# Nanobody substitutions against a HicB-like antitoxin

The target was a bacterial protein containing a HicB-like antitoxin domain.

Target sequence: MATKSYTAIVEREGSGYVALCPELDVASQGDTVESATANLKEAVELFLECADPAEVERRLHTEVFVTRFEAANG

Starting nanobody (VHH), numbered sequentially rather than by an antibody scheme: EVQLVESGGRLVRTGGSLRLSCAASGDTFSILSIGWFRQAPGKEREVVAEISLRFGRIWHADFVKGRFTISRDNAKNTVYLQMNSLKPEDTAVYYCAARLINSIAGLFAHWGQGTQVTVSS

Modelled complex:
């Protein structure tokens, strides 16, 4: 069916990585950035397949912007 | 493993207030969100509120907006449901449940045993 783009925010946690999808508040993990991202994709696809449409609607945030800024440090 | 224990349910009068607690233990760093659900006799279980622990997002069902507030205390690994202006139709068993990092399909997979709330006329 339709394919939509989603955001992955990947952070190191301990000896591995956690990948977070802010649009749906879904996360997964893996040993590398690549595997954490692939596992997140699978988790998102399963969520969209299995969740009630009402749950998807209440969690979905369609306008997610990621940006960087500089700040003075102490 | 994650464990959830609800507490605080009791009998209250119409118009009264009550605070439910959901204490989390075990591998609590893996929790993405905690939700409150309820099930009244003869009805299907329904979601009441959810709090996302990584993004701080809060959602309440329309039938409780303005009356119920979900919140958390990170120091205690505890999520609360403050229930005000209670009505007889709020009578139900209330459950907390968690979604985890790596939960199958991102679904609520860990449930407490429930706490009974009864609102009398």
């Amino acid at each position: 069916m339709a394919t939509k783009s989603y955001t992955a925010i990947v952070e190191r946690e301990g000896s591995g990585y956690v990948a977070l999808c802010p649009e749906l508040d879904v996360a997964s993990q893996g040993d590398t950035v690549e595997s954490a991202t692939a596992n997140l994709k699978e988790a998102v696809e399963l969520f969209l397949e299995c969740a009630d449409p009402a749950e998807v609607e209440r969690r979905l945030h369609t306008e997610v912007f990621v940006t960087r800024f500089e700040a003075a440090n102490g | 493993e994650v464990q959830l224990v609800e507490s605080g349910g009791r009998l209250v009068r119409t118009g009264g207030s009550l605070r439910l607690s959901c204490a989390a233990s075990g591998d609590t760093f893996s929790i993405l969100s905690i939700g409150w659900f309820r099930q009244a006799p003869g009805k299907e279980r329904e979601v009441v509120a959810e709090i996302s622990l990584r993004f701080g997002r809060i959602w309440h069902a329309d039938f409780v907006k303005g009356r119920f507030t979900i919140s958390r205390d990170n120091a205690k690994n505890t999520v609360y449901l403050q229930m005000n202006s209670l009505k007889p139709e709020d009578t139900a068993v209330y459950y907390c449940a968690a979604r985890l990092i790596n939960s199958i399909a991102g679904l609520f997979a860990h449930w407490g045993q429930g706490t009974q709330v009864t609102v009398s006329s």

All structures and binding effects described here were predicted by computation, and none was measured in an experiment.

## 1. R57T

In the starting design, the first baseline, CDR2 residue R57 hydrogen-bonded to the backbone of target P22 and lay against target H61. R57T was likely a setback. The variant could not be placed on the target with confidence, perhaps because threonine is too short to reach either partner, and R57 stayed.

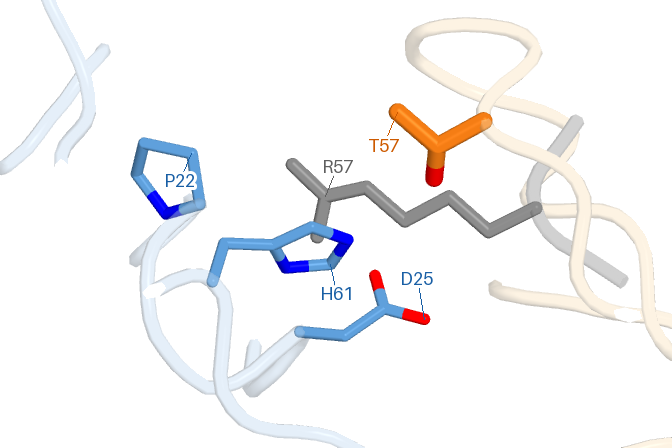
R57T beside target P22, D25 and H61, with the old side chain in gray, the new one in orange and target residues in blue. Only one of the repeated predictions is pictured each time, with dashes for its possible hydrogen bonds; the text follows the consensus of the predictions, so the two can differ.

## 2. R99D

R99D reversed a charge in CDR3. The arginine had formed a salt bridge with target D25 and a hydrogen bond to its backbone, while resting against the like-charged target R59. This variant was predicted to bind about as strongly as the baseline. D99 formed a salt bridge with R59, so one favorable charge pair probably replaced another. The substitution was not kept.

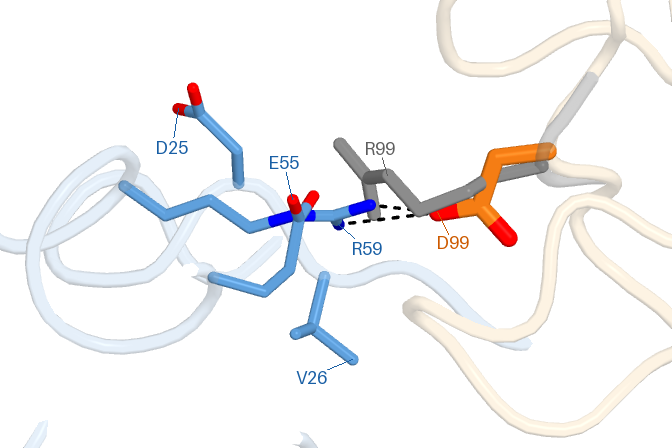
R99D with target D25, V26, E55 and R59.

## 3. L32Y

L32Y enlarged a CDR1 side chain that sat against V26 and A27 on a target strand. As far as predicted binding went, it was detrimental. No reliable complex emerged. This small hydrophobic patch may lack room for a tyrosine ring, and leucine was retained.

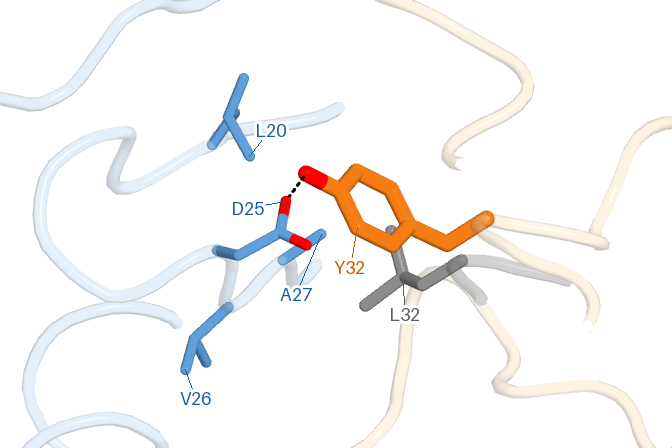
L32Y with target L20, D25, V26 and A27.

## 4. L107M

L107, in CDR3, had no consistent contact with the target. L107M was expected to leave affinity intact. Methionine found no lasting partner either, which probably explains why this exchange of hydrophobic side chains mattered little. The baseline was unchanged.

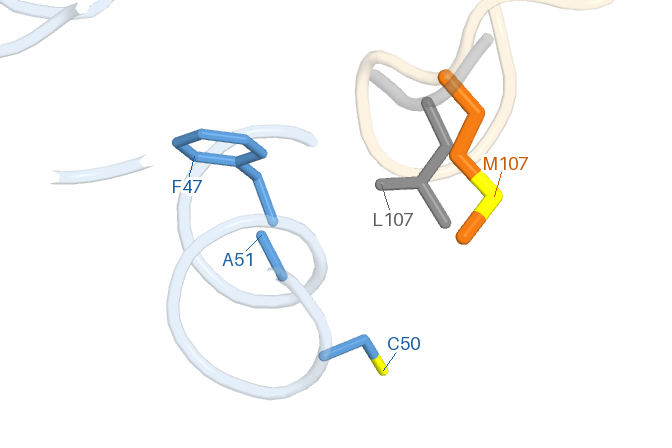
L107M with target F47, C50 and A51.

## 5. R57V and W59Y

This variant combined R57V and W59Y in CDR2, where R57 had engaged target P22 and H61, and W59 had leaned on target R58. Introducing the pair gave a predicted decline in binding, and both were dropped. The binding geometry was uncertain. Valine cannot supply arginine's side-chain hydrogen bond, and tyrosine offers a smaller face than tryptophan, so either could have contributed.

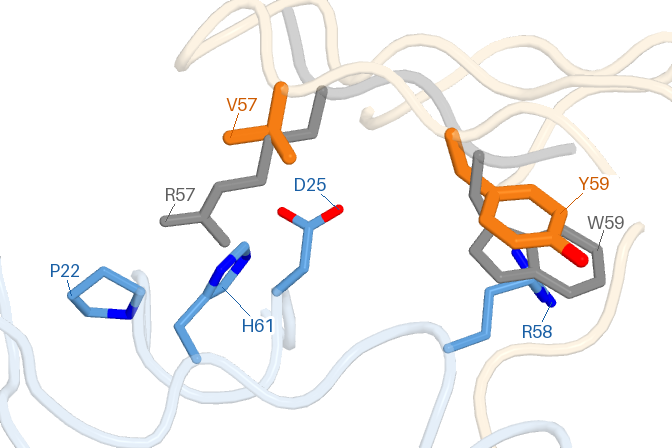
R57V and W59Y with target P22, D25, R58 and H61.

## 6. A105D

A105, in CDR3, touched L46 on a target helix. A105D was likely an improvement, and the variant became the baseline.

D105 still lay against L46 and formed no salt bridge, but its neighbors' contacts shifted. Binder L107 settled onto target F47, and binder I101 traded packing against target S28 for a backbone-to-backbone hydrogen bond with it. Binder N102 lost its hydrogen bonds to the backbones of target A27 and Q29. The benefit may have come from the way the whole loop sat.

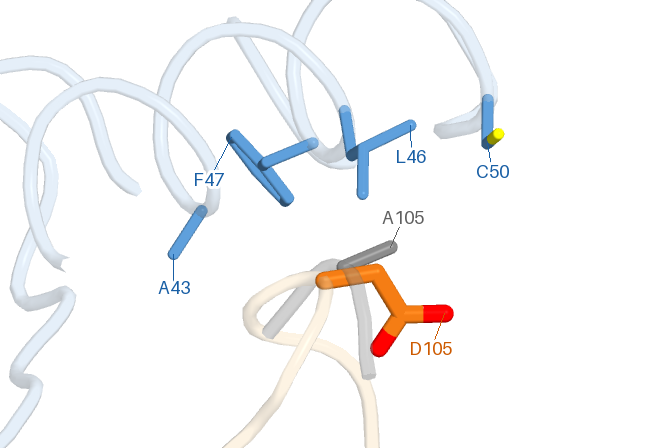
A105D with target A43, L46, F47 and C50.

## 7. F55H and N102V

F55H and N102V were evaluated together. F55, in CDR2, had covered target L20 and P22, and N102, in CDR3, had rested on target Q29. This binder was predicted to bind far more weakly than the baseline and was discarded. It had no well-defined position on the target. A more polar ring may suit the hydrophobic patch poorly, and valine may suit the polar Q29 poorly, but the two effects could not be separated.

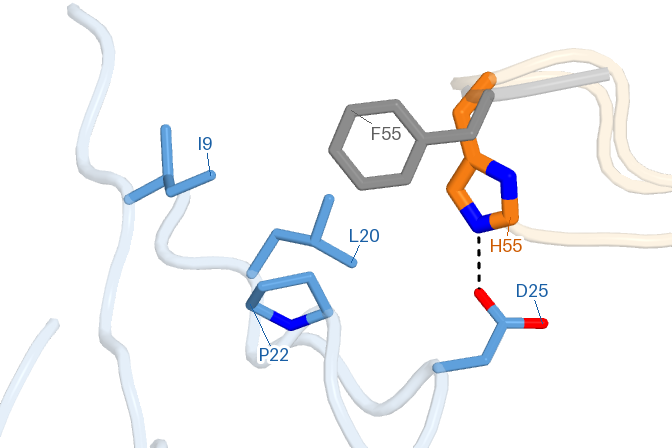
F55H with target I9, L20, P22 and D25.

## 8. R57T

R57T was tried again, now alongside D105, with the baseline arginine still reaching target H61 and the backbone of target P22. For modelled binding, it was strongly detrimental. Again the complex could not be confidently modelled. A loss in both backgrounds suggested that arginine's reach and hydrogen bonding mattered here, and R57 stayed.

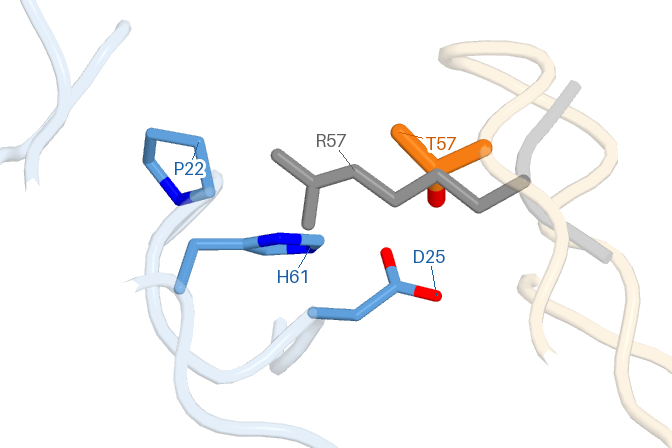
R57T with target P22, D25 and H61.

## 9. S33H

S33, in CDR1, only grazed target D25. S33H was expected to lower affinity and was not kept. H33 hydrogen-bonded to D25 and pressed against it, but binder R99 lost both its salt bridge and its hydrogen bond to that residue, pairing with target E55 instead. The ring may have crowded a site that was already well served, so that the new bond cost more than it returned.

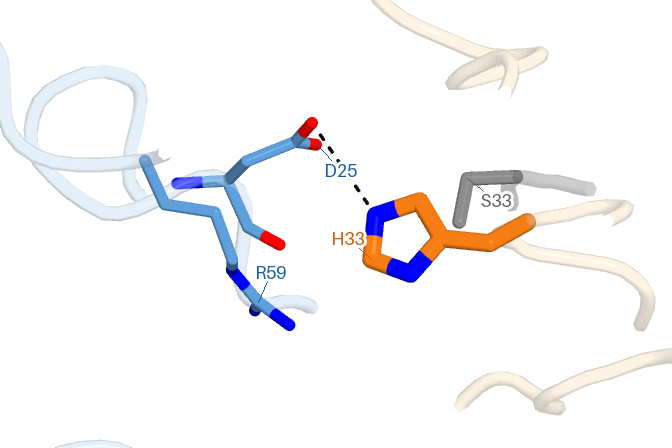
S33H with target D25 and R59.

## 10. D105T

D105T replaced the aspartate lying against target L46 with a neutral, branched residue. Introducing it brought a decline in computed binding, so D105 remained. T105 made only glancing contact with target A43, L46 and F47, while binder I101 shifted its packing from target Q29 to S28. A looser fit against the helix may have contributed, as may the loss of the carboxylate.

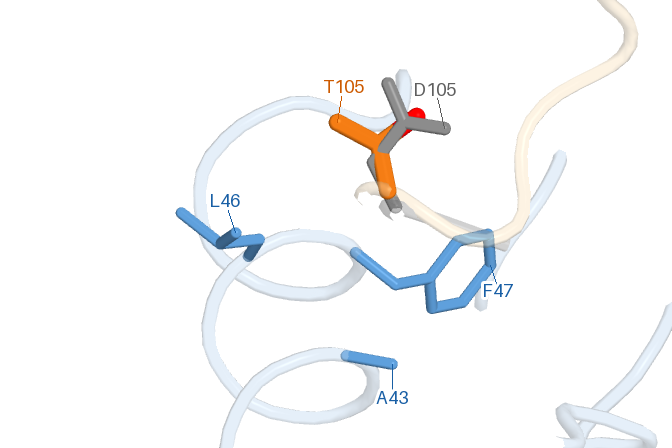
D105T with target A43, L46 and F47.

## 11. S33T

S33T added a methyl group to the serine at the edge of target D25. It was likely a wash. T33 hydrogen-bonded to D25, while binder R99 lost its bond to the D25 backbone but kept the salt bridge. A small hydroxyl side chain apparently fitted with less disturbance than histidine. Serine was retained.

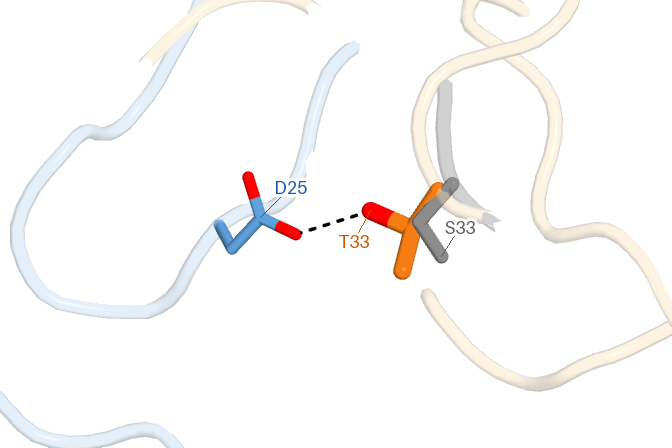
S33T with target D25.

## 12. S33N and L107V

S33N and L107V were evaluated as a pair. In the baseline, S33 brushed target D25, and L107 lay on target F47 and A51. The variant was predicted to bind more weakly than the baseline and was set aside. No dependable structure was available to explain this. Valine may have fallen short of the hydrophobic patch, asparagine may have crowded D25, or both.

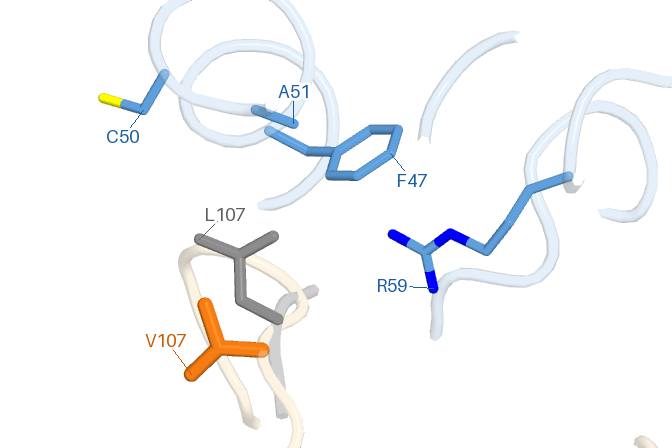
L107V with target F47, C50, A51 and R59.

## 13. G106Y

G106Y put a large ring on a CDR3 glycine whose backbone hydrogen-bonded to target R59. In terms of predicted binding, it was severely detrimental, and glycine stayed. The variant found no convincing fit on the target. Glycine takes little space and allows backbone angles that other residues disfavor, and the loop may have needed either property.

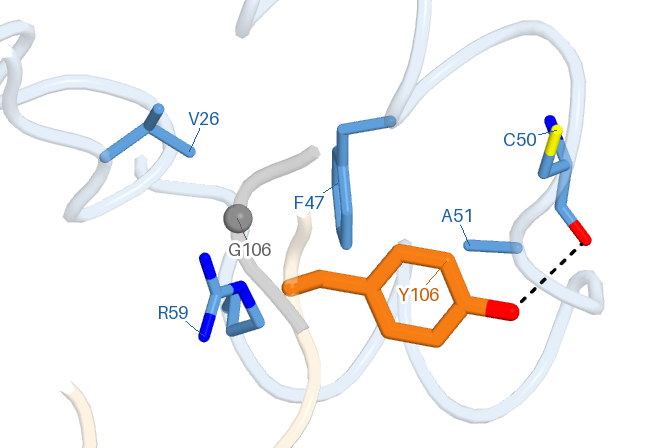
G106Y with target V26, F47, C50, A51 and R59.

## 14. I104R

I104, in CDR3, made only marginal contact with target E42, A43 and L46. I104R was expected to leave affinity about where it was. R104 stayed just as peripheral and formed no salt bridge with E42, which suggested that an opposite charge nearby is not enough to secure one. The substitution was not carried forward.

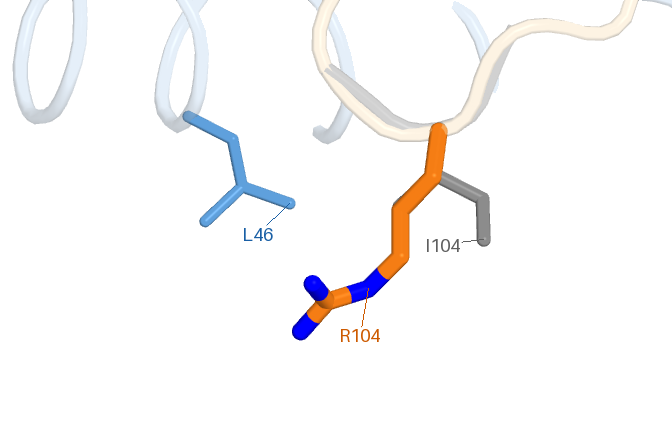
I104R with target L46.

## 15. F108Y

F108Y added a hydroxyl to a CDR3 ring that lightly touched target E55 and R58. Introducing it gave an improvement in predicted binding, and it joined D105 in the baseline.

Y108 touched the same two residues just as lightly, while binder E50 was no longer close to the like-charged target D25. A more polar ring may suit these charged surroundings, but the contacts did not clearly explain the gain.

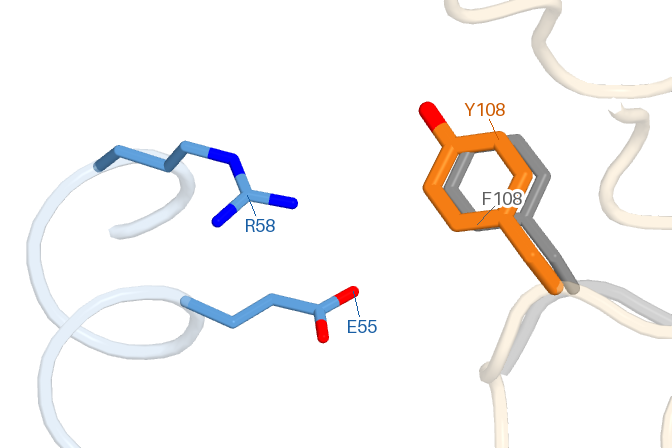
F108Y with target E55 and R58.

## 16. I101S and D105L

I101 lay across target V18 and A27 and shared a backbone hydrogen bond with target S28, while D105 touched target L46. Combining I101S and D105L was likely a major setback, and neither was kept. The variant could not be reliably positioned. Serine gave up hydrophobic bulk at the strand, and leucine removed the charge beside the helix, but the share of each in the loss was unknown.

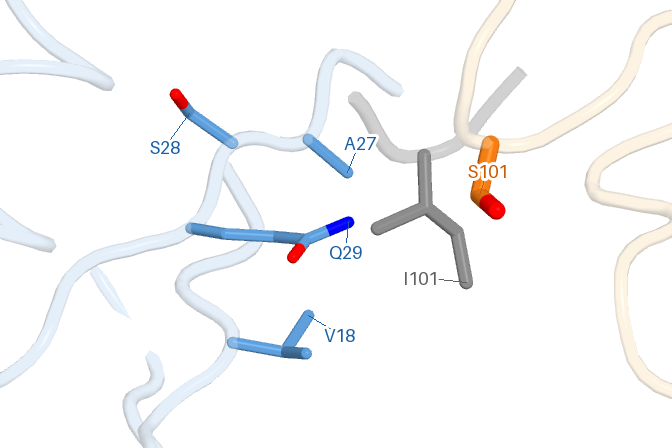
I101S with target V18, A27, S28 and Q29.

## 17. D105A

D105A was evaluated next, restoring the original alanine where aspartate touched target L46. This binder was predicted to bind much more weakly than the baseline, so D105 stayed.

A105 still contacted L46, but binder L107 left target F47 and A51, and binder I101 lost its backbone bond to target S28. New CDR2 contacts with target E11 and I9 evidently did not compensate. This largely mirrored variant 6 and supported an indirect role for aspartate in seating CDR3. That was probably not the whole explanation, since threonine had preserved the L107 packing and the S28 bond and still fared worse.

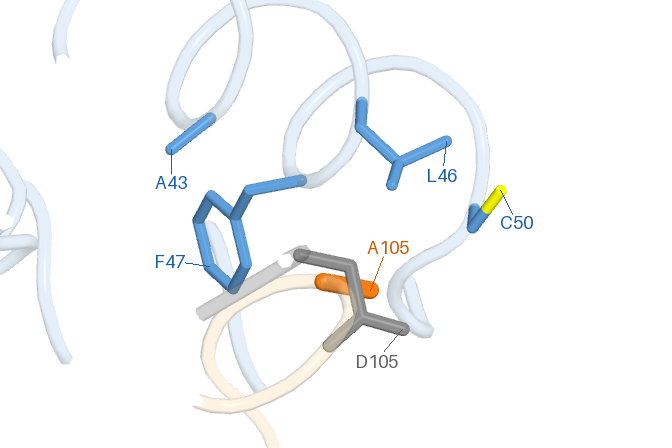
D105A with target A43, L46, F47 and C50.

## 18. I34V and F55L

I34, in CDR1, had no persistent target contact, and F55 covered target L20 and P22. Together, I34V and F55L were expected to raise affinity, and both entered the baseline.

L55 kept both contacts and added one with target D25, while V34 remained without a regular partner. Binder R57 gained a hydrogen bond to target H61, and binder R99 lost its bond to the D25 backbone. Leucine may have fitted the patch better, but an indirect effect of V34 could not be excluded.

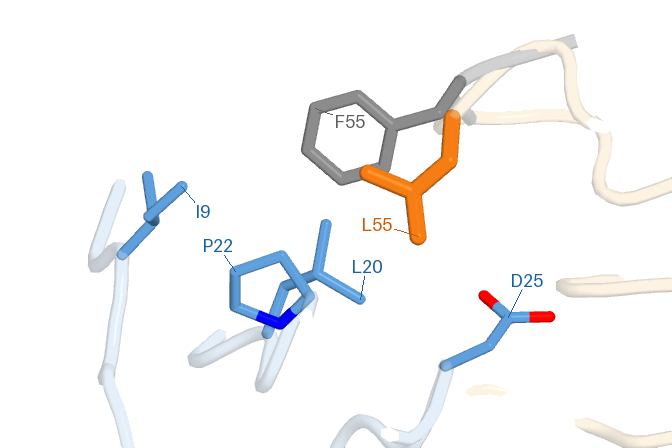
F55L with target I9, L20, P22 and D25.

## The final design

Variant 18 was the best overall, carrying I34V, F55L, A105D and F108Y. It was predicted to bind far better than the starting nanobody, and its interface was modelled with confidence.

Final sequence: EVQLVESGGRLVRTGGSLRLSCAASGDTFSILSVGWFRQAPGKEREVVAEISLRLGRIWHADFVKGRFTISRDNAKNTVYLQMNSLKPEDTAVYYCAARLINSIDGLYAHWGQGTQVTVSS

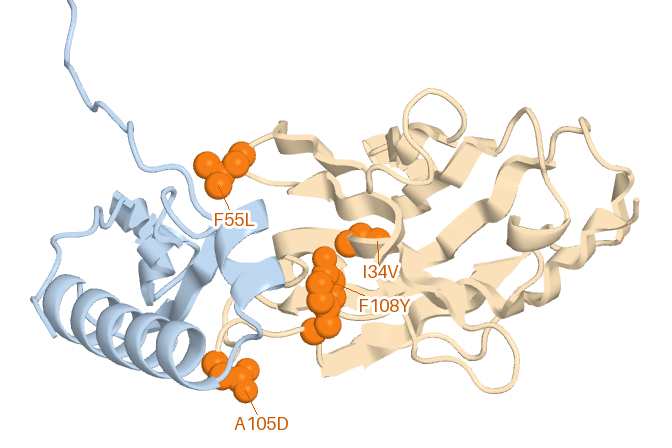
The whole final complex, with the target in pale blue, the binder in pale orange and the side chains that differ from the start as orange spheres.

## What this target wants from a binder

The predictions favored moderately sized hydrophobic side chains on the target's nonpolar patches. Binder L32 and I101 covered the strand surface at target V18, V26 and A27. Binder L55 covered target L20 and P22, and binder L107 covered target F47 and A51. The preferences at binder positions 55, 101 and 107 rested largely on paired substitutions and were therefore less certain.

Polar contacts centered on target D25, which was held by binder S33, S52 and R99. The favored design also kept the long binder R57 reaching target P22 and H61, binder R54 paired with target E13, and binder V47, E50 and W59 around target R58. In CDR3, the predictions preferred aspartate at 105, glycine at 106 and tyrosine at 108, although direct contacts did not account for the gains at 105 and 108. Arginine at 104 was tolerated, as was aspartate at 99 in the starting background.

The predictions argued against bulky rings at binder positions 32, 33 and 106, against shortening R57, and against replacing D105. An added hydrogen bond to target D25 did not by itself improve modelled binding, so a substitution was best judged together with its effects on neighboring contacts.